# Mutations in a minibinder against a Marinimicrobia VOC domain-containing protein

The target was a VOC domain-containing protein from a Marinimicrobia bacterium.

Target sequence: MKAPFRKSNHAAVLARDLTAARDFYETVMELELLDSSDEQLVFKTGDSFFYVVHDPDRTGTVLEFSVNDLDAAKDRLLNKGCRIIKWEGKGKDCYLQDPFGMIFNLWEENTEK

Starting binder sequence: GLSEQEILALIAEVEQAMQEYLEEFAAENGIADPKDLGWQVLSSDEYANLIERRHELREQLKAVRANQ

Computed backbone of the complex, before any changes:
């Protein structure tokens, strides 16, 4: 079953140390902090938000796509050379890496026809 | 302009709406506790608008306190 992949306008950076990341983005890059928690930071960047998400095991940039059927998309992507980085299930973090090095979060958004 | 007390009440209303949105989002995804959600809830336009409104109110609060 083919499901369209829809790109989110958002991106995240995974960071192990949110305190250090907050200091860098807020004071060195002077980004406007909108929200913070133990798990994430949200900065305002023009028309969109820039997220810094805590991850104890991985750093780097994560893009985001949505699909209508998460399990079908997972199977299709694995058959086409993607690999699982992290897979916690629907509603949680589901990261893959494509064959070219891009890491992306995949989530299910059911839309009406 | 709004008083400090009125701004604090508006912030509390936005924070309640944020919590209600998280609870509904978690239920739609079969997750019992909203704290277990992944970061994709932040990609929701509705939730993002609440974060922005709370930020705007927090900035108004700073301005009111600076003028006291």
């Amino acid at each position: 079953m083919k499901a369209p992949f829809r790109k989110s306008n958002h991106a995240a950076v995974l960071a192990r140390d949110l305190t250090a990341a907050r200091d860098f983005y807020e004071t060195v890059m002077e980004l406007e902090l909108l929200d913070s928690s133990d798990e994430q930071l949200v900065f305002k960047t023009g028309d969109s938000f820039f997220y810094v998400v805590h991850d104890p095991d991985r750093t780097g940039t994560v893009l985001e796509f949505s699909v209508n059927d998460l399990d079908a998309a997972k199977d299709r992507l694995l058959n086409k050379g993607c690999r699982i980085i992290k897979w916690e299930g629907k509603g949680k973090d589901c990261y893959l890496q494509d064959p070219f090095g891009m890491i992306f979060n995949l989530w299910e958004e059911n839309t009406e026809k | 302009g709004l008083s400090e007390q009125e701004i604090l009440a508006l912030i509390a209303e936005v924070e309640q709406a944020m919590q209600e949105y998280l609870e509904e989002f978690a239920a739609e995804n079969g997750i019992a506790d909203p704290k277990d959600l992944g970061w994709q809830v932040l990609s929701s336009d509705e939730y993002a608008n609440l974060i922005e409104r709370r930020h705007e109110l927090r900035e108004q609060l700073k301005a009111v306190r600076a003028n006291q």

All structures and outcomes described here came from model predictions, and none from experiments.

## Asp36Gln and Ser43His

Both mutations lay in the loop between the binder's helices, where Asp36 grazed target Lys92 and Ser43 hydrogen-bonded to target Glu64. The variant ranked about level with the starting sequence, which remained the working design. Gln36 hydrogen-bonded to Lys92, while His43 kept the Glu64 bond and packed against target His10 and Trp107. Losses elsewhere, including contacts with target Gly91, may have offset these additions.

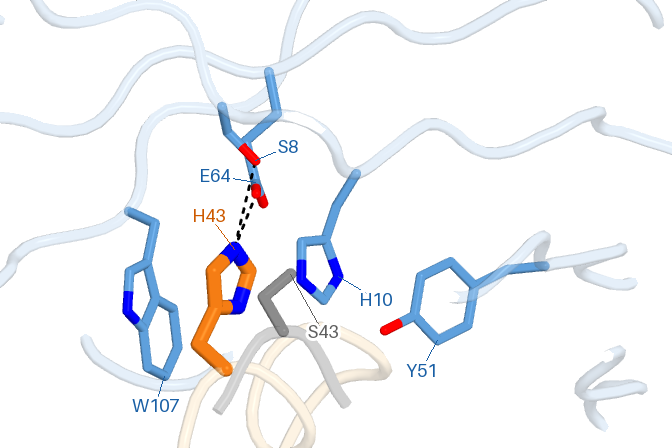
Ser43His near target His10, Glu64 and Trp107, with the old side chain in gray, the new one in orange and target residues in blue. These views use one predicted model apiece and draw its polar contacts as dashes; the text follows the consensus of the predictions, so the two can differ.

## Ile51Gly and Glu52Ser

In the binder's second helix, Ile51 rested on target Leu34 and Glu52 formed a salt bridge with target Lys44. Replacing both was computed to be unfavorable. No reliable binding geometry emerged. The pair removed a hydrophobic side chain and a complementary charge while introducing a helix-weakening glycine, any of which could have contributed.

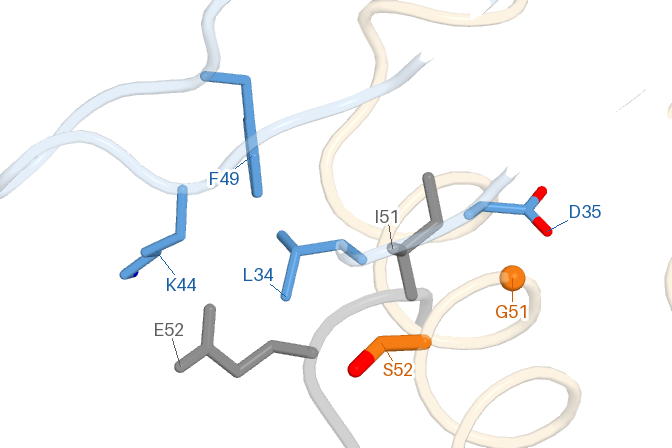
Ile51Gly and Glu52Ser beside target Leu34, Asp35, Lys44 and Phe49.

## Gly38Leu and Ala48Leu

Binder Gly38, in the loop, shared a backbone hydrogen bond with target Gly91, and Ala48, in the second helix, lay against target Phe49. With leucine at both positions, the variant ranked lower. It could not be placed on the target with confidence. Either site may have lacked room for a larger side chain.

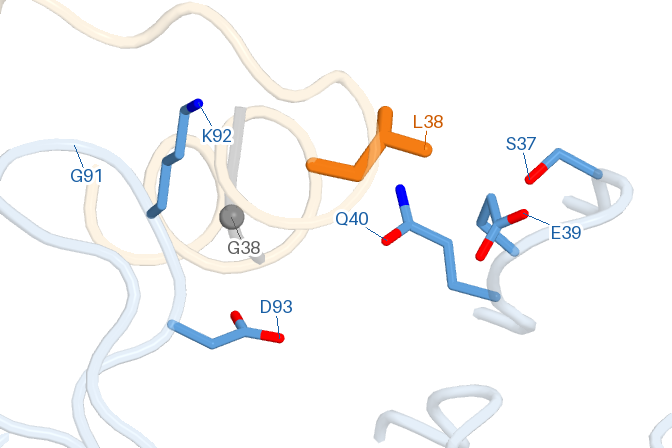
Gly38Leu near target Gln40, Gly91 and Asp93, with the variant superimposed on the earlier design's pose.

## Gly38Glu

This variant changed only the binder glycine whose backbone paired with target Gly91. Predicted affinity decreased, and the binding mode was again uncertain. Glycine permits close backbone approaches and conformations that other residues resist, which could explain the results with both leucine and glutamate. Nearby target Glu39 and Asp93 might also have repelled the added charge.

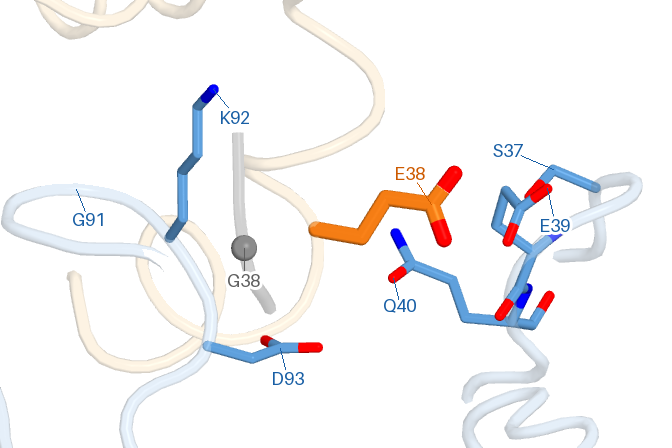
Gly38Glu near target Glu39, Gly91 and Asp93, with the variant overlaid on the earlier design's pose.

## Gly38Glu and Ile51Glu

The same loop mutation, at the backbone contact with target Gly91, was combined with replacement of binder Ile51, which covered target Leu34. Predicted affinity was much lower than for the working design, and no dependable pose was found. The drop exceeded that of Gly38Glu alone, suggesting that a carboxylate was poorly suited to a site beside hydrophobic Leu34 and acidic Asp35.

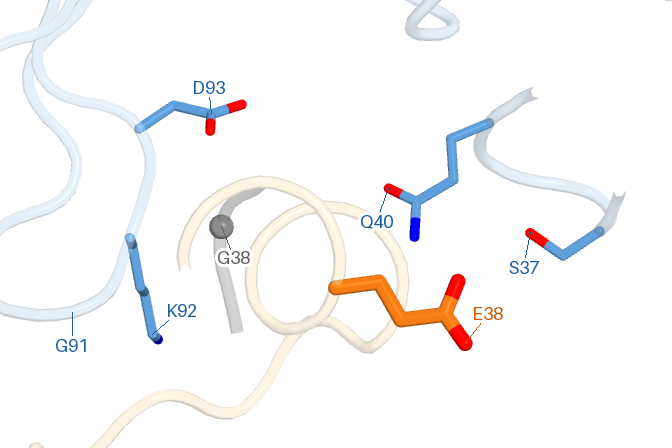
Gly38Glu near target Gly91, Lys92 and Asp93, shown with the variant laid over the earlier design's pose.

## Leu42Gly

The side chain of binder Leu42, in the loop, packed against target Gln40 and Tyr51, and its backbone hydrogen-bonded to Tyr51. Removing the side chain left predicted affinity essentially unchanged, and the mutation was not retained. Gly42 preserved the backbone bond, while binder Ser43 gained contact with target Trp107. The leucine's packing therefore appeared dispensable or easily compensated.

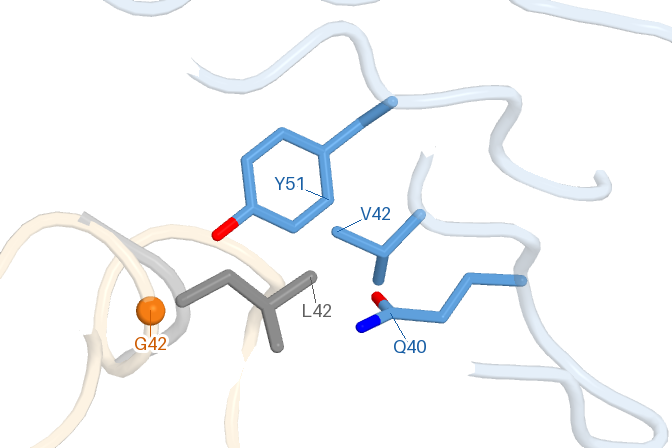
Leu42Gly beside target Gln40, Val42 and Tyr51.

## Glu28Gln

Glu28, in the binder's first helix, made only glancing contact with target Lys90. Neutralizing it was expected neither to help nor to hurt, so the working design stood. Gln28 was equally peripheral, and the opposite charges had probably been too loosely associated to matter.

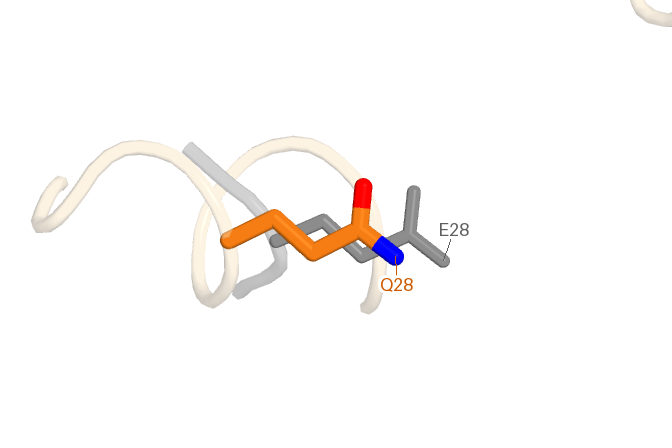
Glu28Gln, with no target residue close enough to be drawn.

## Glu52Lys and Arg58Trp

Along the binder's second helix, Glu52 paired with target Lys44, whereas Arg58 only brushed target Leu34 and Asp35. The double mutation was computed to be strongly unfavorable. No well-defined complex resulted. Placing a lysine opposite Lys44 plausibly turned attraction into repulsion, although the bulky tryptophan may have shared the responsibility.

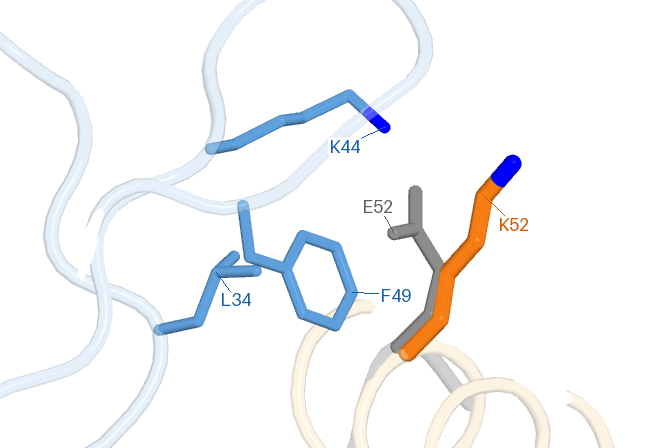
Glu52Lys near target Leu34, Lys44 and Phe49, with the variant superimposed on the earlier design's pose.

## Gln40Met and Leu42Phe

Binder Gln40, in the loop, hydrogen-bonded to the backbone of target Gly91 and Lys92 and packed against Gly91 and Trp107. Binder Leu42 contacted target Gln40 and Tyr51. This variant ranked about the same and was set aside. Met40 lost the hydrogen bonds but packed against Gly91, Lys92 and Trp107, while Phe42 kept the backbone bond to Tyr51 and the packing on target Gln40. Nonpolar contact may have been an even trade for the glutamine's polar interactions.

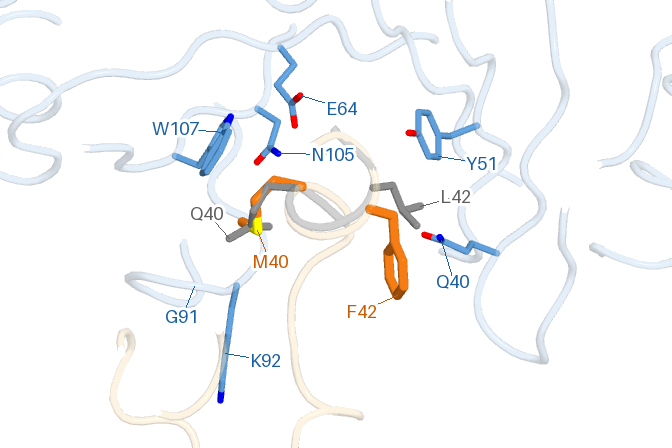
Gln40Met and Leu42Phe among target Gln40, Tyr51, Gly91, Lys92 and Trp107.

## Gln40Pro

Proline alone was substituted for binder Gln40, which had contacted target Gly91, Lys92 and Trp107. Predicted affinity increased, and the variant became the working design. Of those partners, Pro40 retained only Trp107. Elsewhere, binder Asp45 gained a hydrogen bond to target His10 and Glu52 packed against target Phe49, while Leu42 lost its packing on target Tyr51. Because proline restricts the backbone, the benefit may have come from holding the loop in a suitable shape.

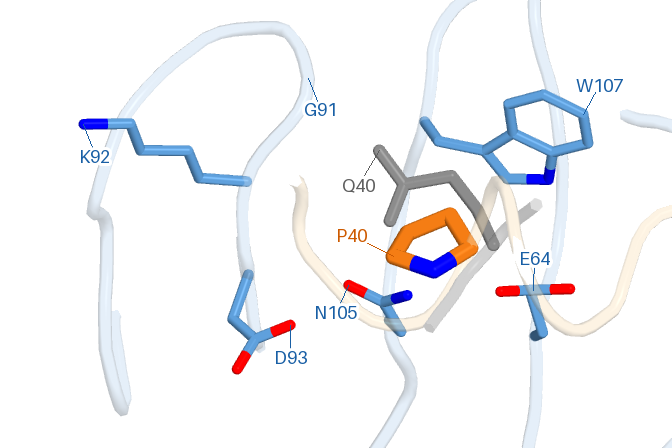
Gln40Pro near target Glu64, Gly91, Lys92 and Trp107.

## Leu42Arg and Glu52Ile

In the new working design, binder Leu42 touched target Gln40 and kept its backbone bond to Tyr51. Binder Glu52 lay against target Leu34, Lys44 and Phe49, salt-bridged to the lysine. These mutations were expected to hurt. Arg42 still touched Gln40 but lost the bond, and Ile52 reached only Phe49. The bond from binder Asp45 to target His10 also disappeared. The missing polar contacts were a plausible cause, though neither mutation was isolated.

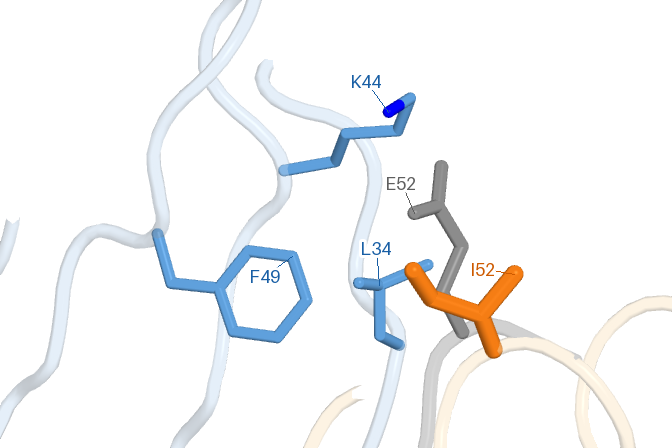
Glu52Ile beside target Leu34, Lys44 and Phe49.

## Ile31Trp

Binder Ile31, early in the loop, packed against target Gly91 and Lys92. The tryptophan variant ranked lower. Trp31 spread over target Gly89, Lys90 and Lys92 and hydrogen-bonded to the Lys90 backbone. However, the bonds from binder Trp39 to target Asp93 and from binder Asp45 to target His10 were lost. Accommodating the large ring may have disturbed the rest of the loop.

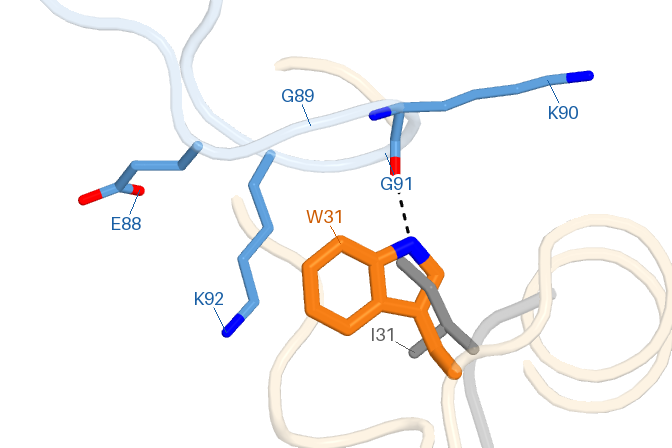
Ile31Trp against the target segment from Glu88 to Lys92.

## Phe25Leu and Val41Pro

Phe25, in the binder's first helix, rested on target Trp107, while Val41, in the loop, had no persistent target contact. Predicted affinity barely moved, and neither mutation was carried forward. Leu25 maintained the Trp107 contact and Pro41 packed against target Glu64 and Trp107, but binder Ser43 lost its bond to Glu64. Gain and loss may have roughly cancelled.

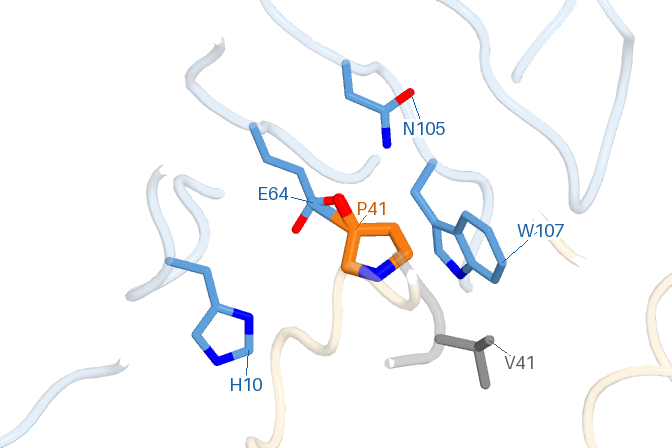
Val41Pro near target His10, Glu64 and Trp107, with the old binder superimposed on the new pose.

## Asp45Ile and Glu52Leu

Two acidic residues in the binder's second helix were made hydrophobic: Asp45, hydrogen-bonded to target His10, and Glu52, salt-bridged to target Lys44. Predicted affinity was lower. Ile45 only skimmed His10 and Phe49, whereas Leu52 preserved the packing on target Leu34, Lys44 and Phe49 without the charge pairing. Nonpolar contact apparently could not replace the lost polar interactions.

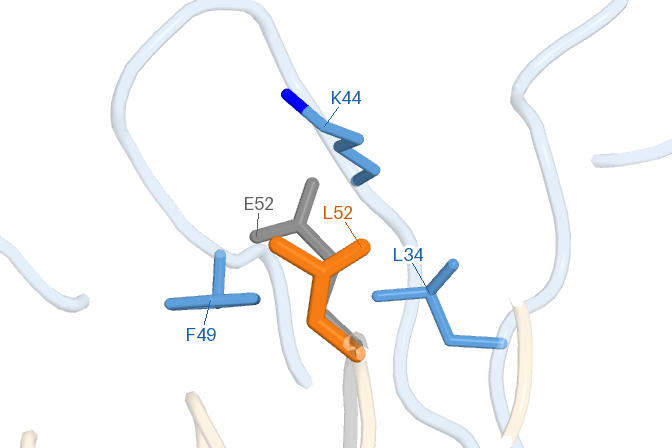
Glu52Leu beside target Leu34, Lys44 and Phe49.

## Trp39Leu and Leu42Ser

Binder Trp39, in the loop, packed against target Ala12, Val53, Glu64 and Asn105, with a backbone hydrogen bond to Asp93. Binder Leu42 touched target Gln40 and bonded to Tyr51. Shrinking both side chains was computed to be strongly favorable, and this variant became the working design.

Leu39 kept the Val53 contact and the Asp93 bond, and now also lay against target Glu39 and Gln40. The Ser42 backbone hydrogen-bonded to target His10 and Trp107. Binder Pro40 moved against target His10 and Tyr51, and binder Phe25 reached target Glu109. These changes of partner suggested that smaller side chains allowed the loop to settle differently, although the contribution of each mutation remained unresolved.

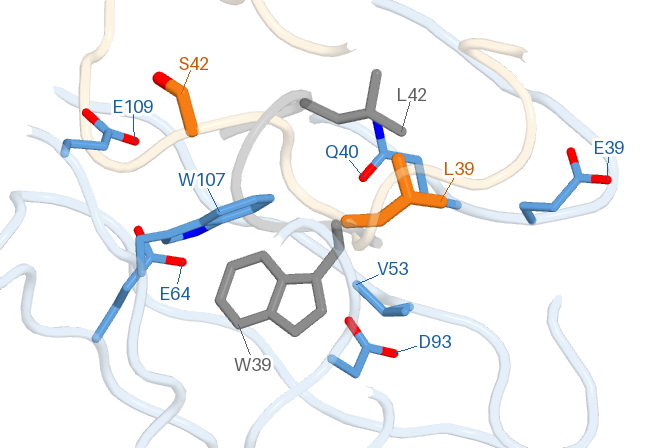
Trp39Leu and Leu42Ser among target Glu39, Gln40, Val53, Asp93 and Trp107.

## Ile31Tyr

Binder Ile31, which now packed only against target Lys92, was changed to tyrosine. Predicted affinity decreased sharply. Tyr31 retained that contact and added a hydrogen bond to the target Lys90 backbone. Meanwhile, binder Asn29 and Leu37 lost contact with target Gly91, and binder Phe25 shifted from Glu109 to Gly91. As with tryptophan, the aromatic ring seemed to gain a local bond at the expense of the surrounding fit.

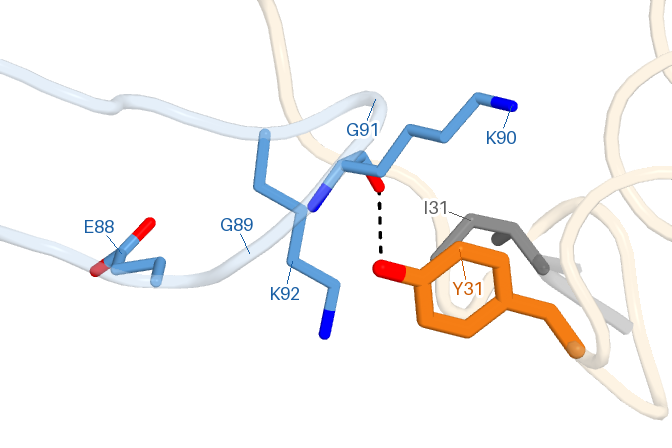
Ile31Tyr against the target segment from Glu88 to Lys92.

## Pro40Ala

Alanine replaced binder Pro40, the loop residue seated against target His10 and Tyr51. The variant ranked far lower and had no trustworthy pose. Alanine offers less packing surface and more backbone freedom, so the result supported the inference that the proline ring helped organize the loop.

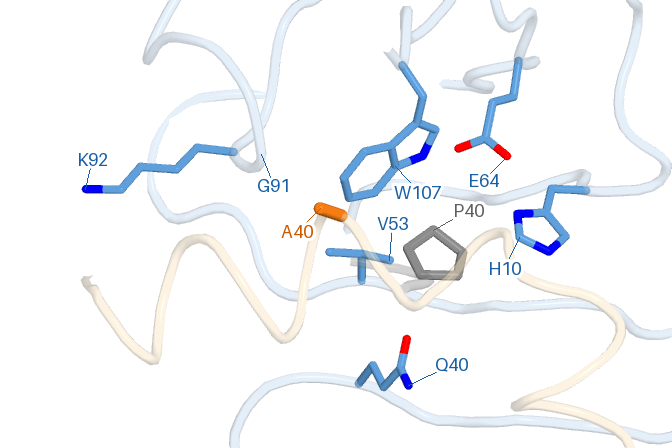
Pro40Ala near target His10, Gln40 and Trp107, with the variant overlaid on the earlier design's pose.

## Phe25Tyr and Ala48Gly

Phe25, in the binder's first helix, contacted target Trp107 and Glu109, and Ala48, in the second, sat against target Phe49. Together, the mutations were expected to hurt substantially. Tyr25 kept only Trp107, and Gly48 made marginal contact with target Phe49 and Tyr51. Loop packing on target His10, Gln40 and Gly91 was also reduced. The added hydroxyl, the missing methyl group or a more flexible helix could each have been responsible.

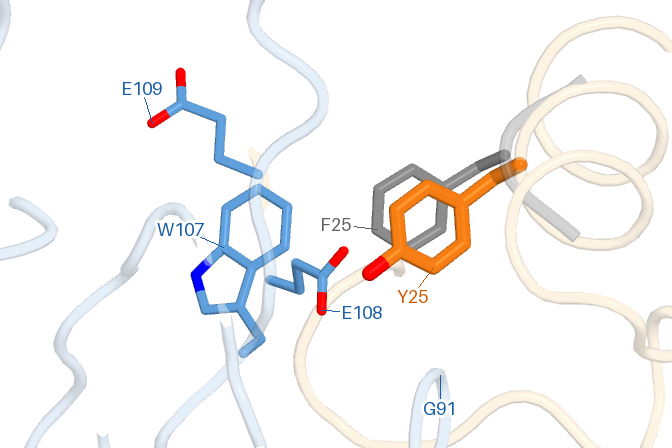
Phe25Tyr near target Gly91, Trp107, Glu108 and Glu109.

## The resulting design

The best design overall carried Trp39Leu, Gln40Pro and Leu42Ser. It ranked far higher than the starting binder, and its interface was predicted with confidence.

Final binder sequence: GLSEQEILALIAEVEQAMQEYLEEFAAENGIADPKDLGLPVSSSDEYANLIERRHELREQLKAVRANQ

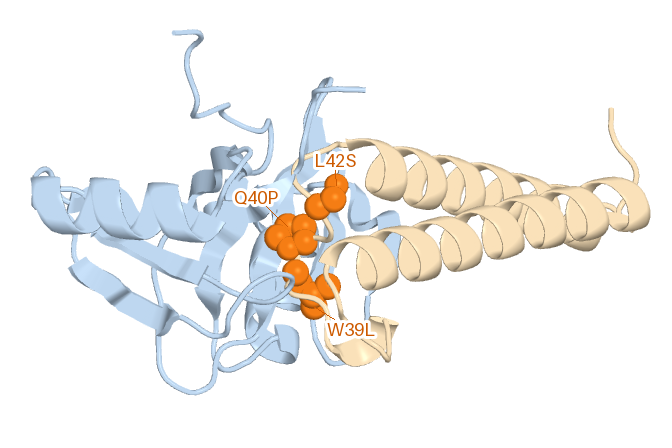
The whole final complex, with the target in pale blue, the binder in pale orange and side chains differing from the start as orange spheres.

## What the predictions favor for this target

The predictions favored a compact binder loop that made many of its hydrogen bonds through the backbone. Gly38 paired with target Gly91, Leu39 with Asp93, Ser42 with His10 and Trp107, Ser43 with Glu109 and Ser44 with His10. The preferred side chains were glycine at 38, proline at 40 against target His10 and Tyr51, and, as a pair, leucine at 39 and serine at 42. Position 31 suited isoleucine beside target Lys92 better than either aromatic residue tried.

The binder's helices supplied nonpolar packing and complementary charge. Phe25 covered target Trp107, Ala48 met Phe49 and Ile51 met Leu34. Every variant replacing binder Glu52, the partner of target Lys44, ranked lower, although each also carried another mutation. Binder Arg54 paired with target Asp35 and His55 bonded to Glu32, but neither was varied.

The changes to avoid, on these predictions, were adding a side chain at 38, placing a large ring at 31, replacing Pro40 with alanine, putting an acid at 51 and, more tentatively, removing the acid at 52 or introducing glycine into the second helix. Extra local contacts often brought no higher rank, and the fit of the whole loop appeared to matter more.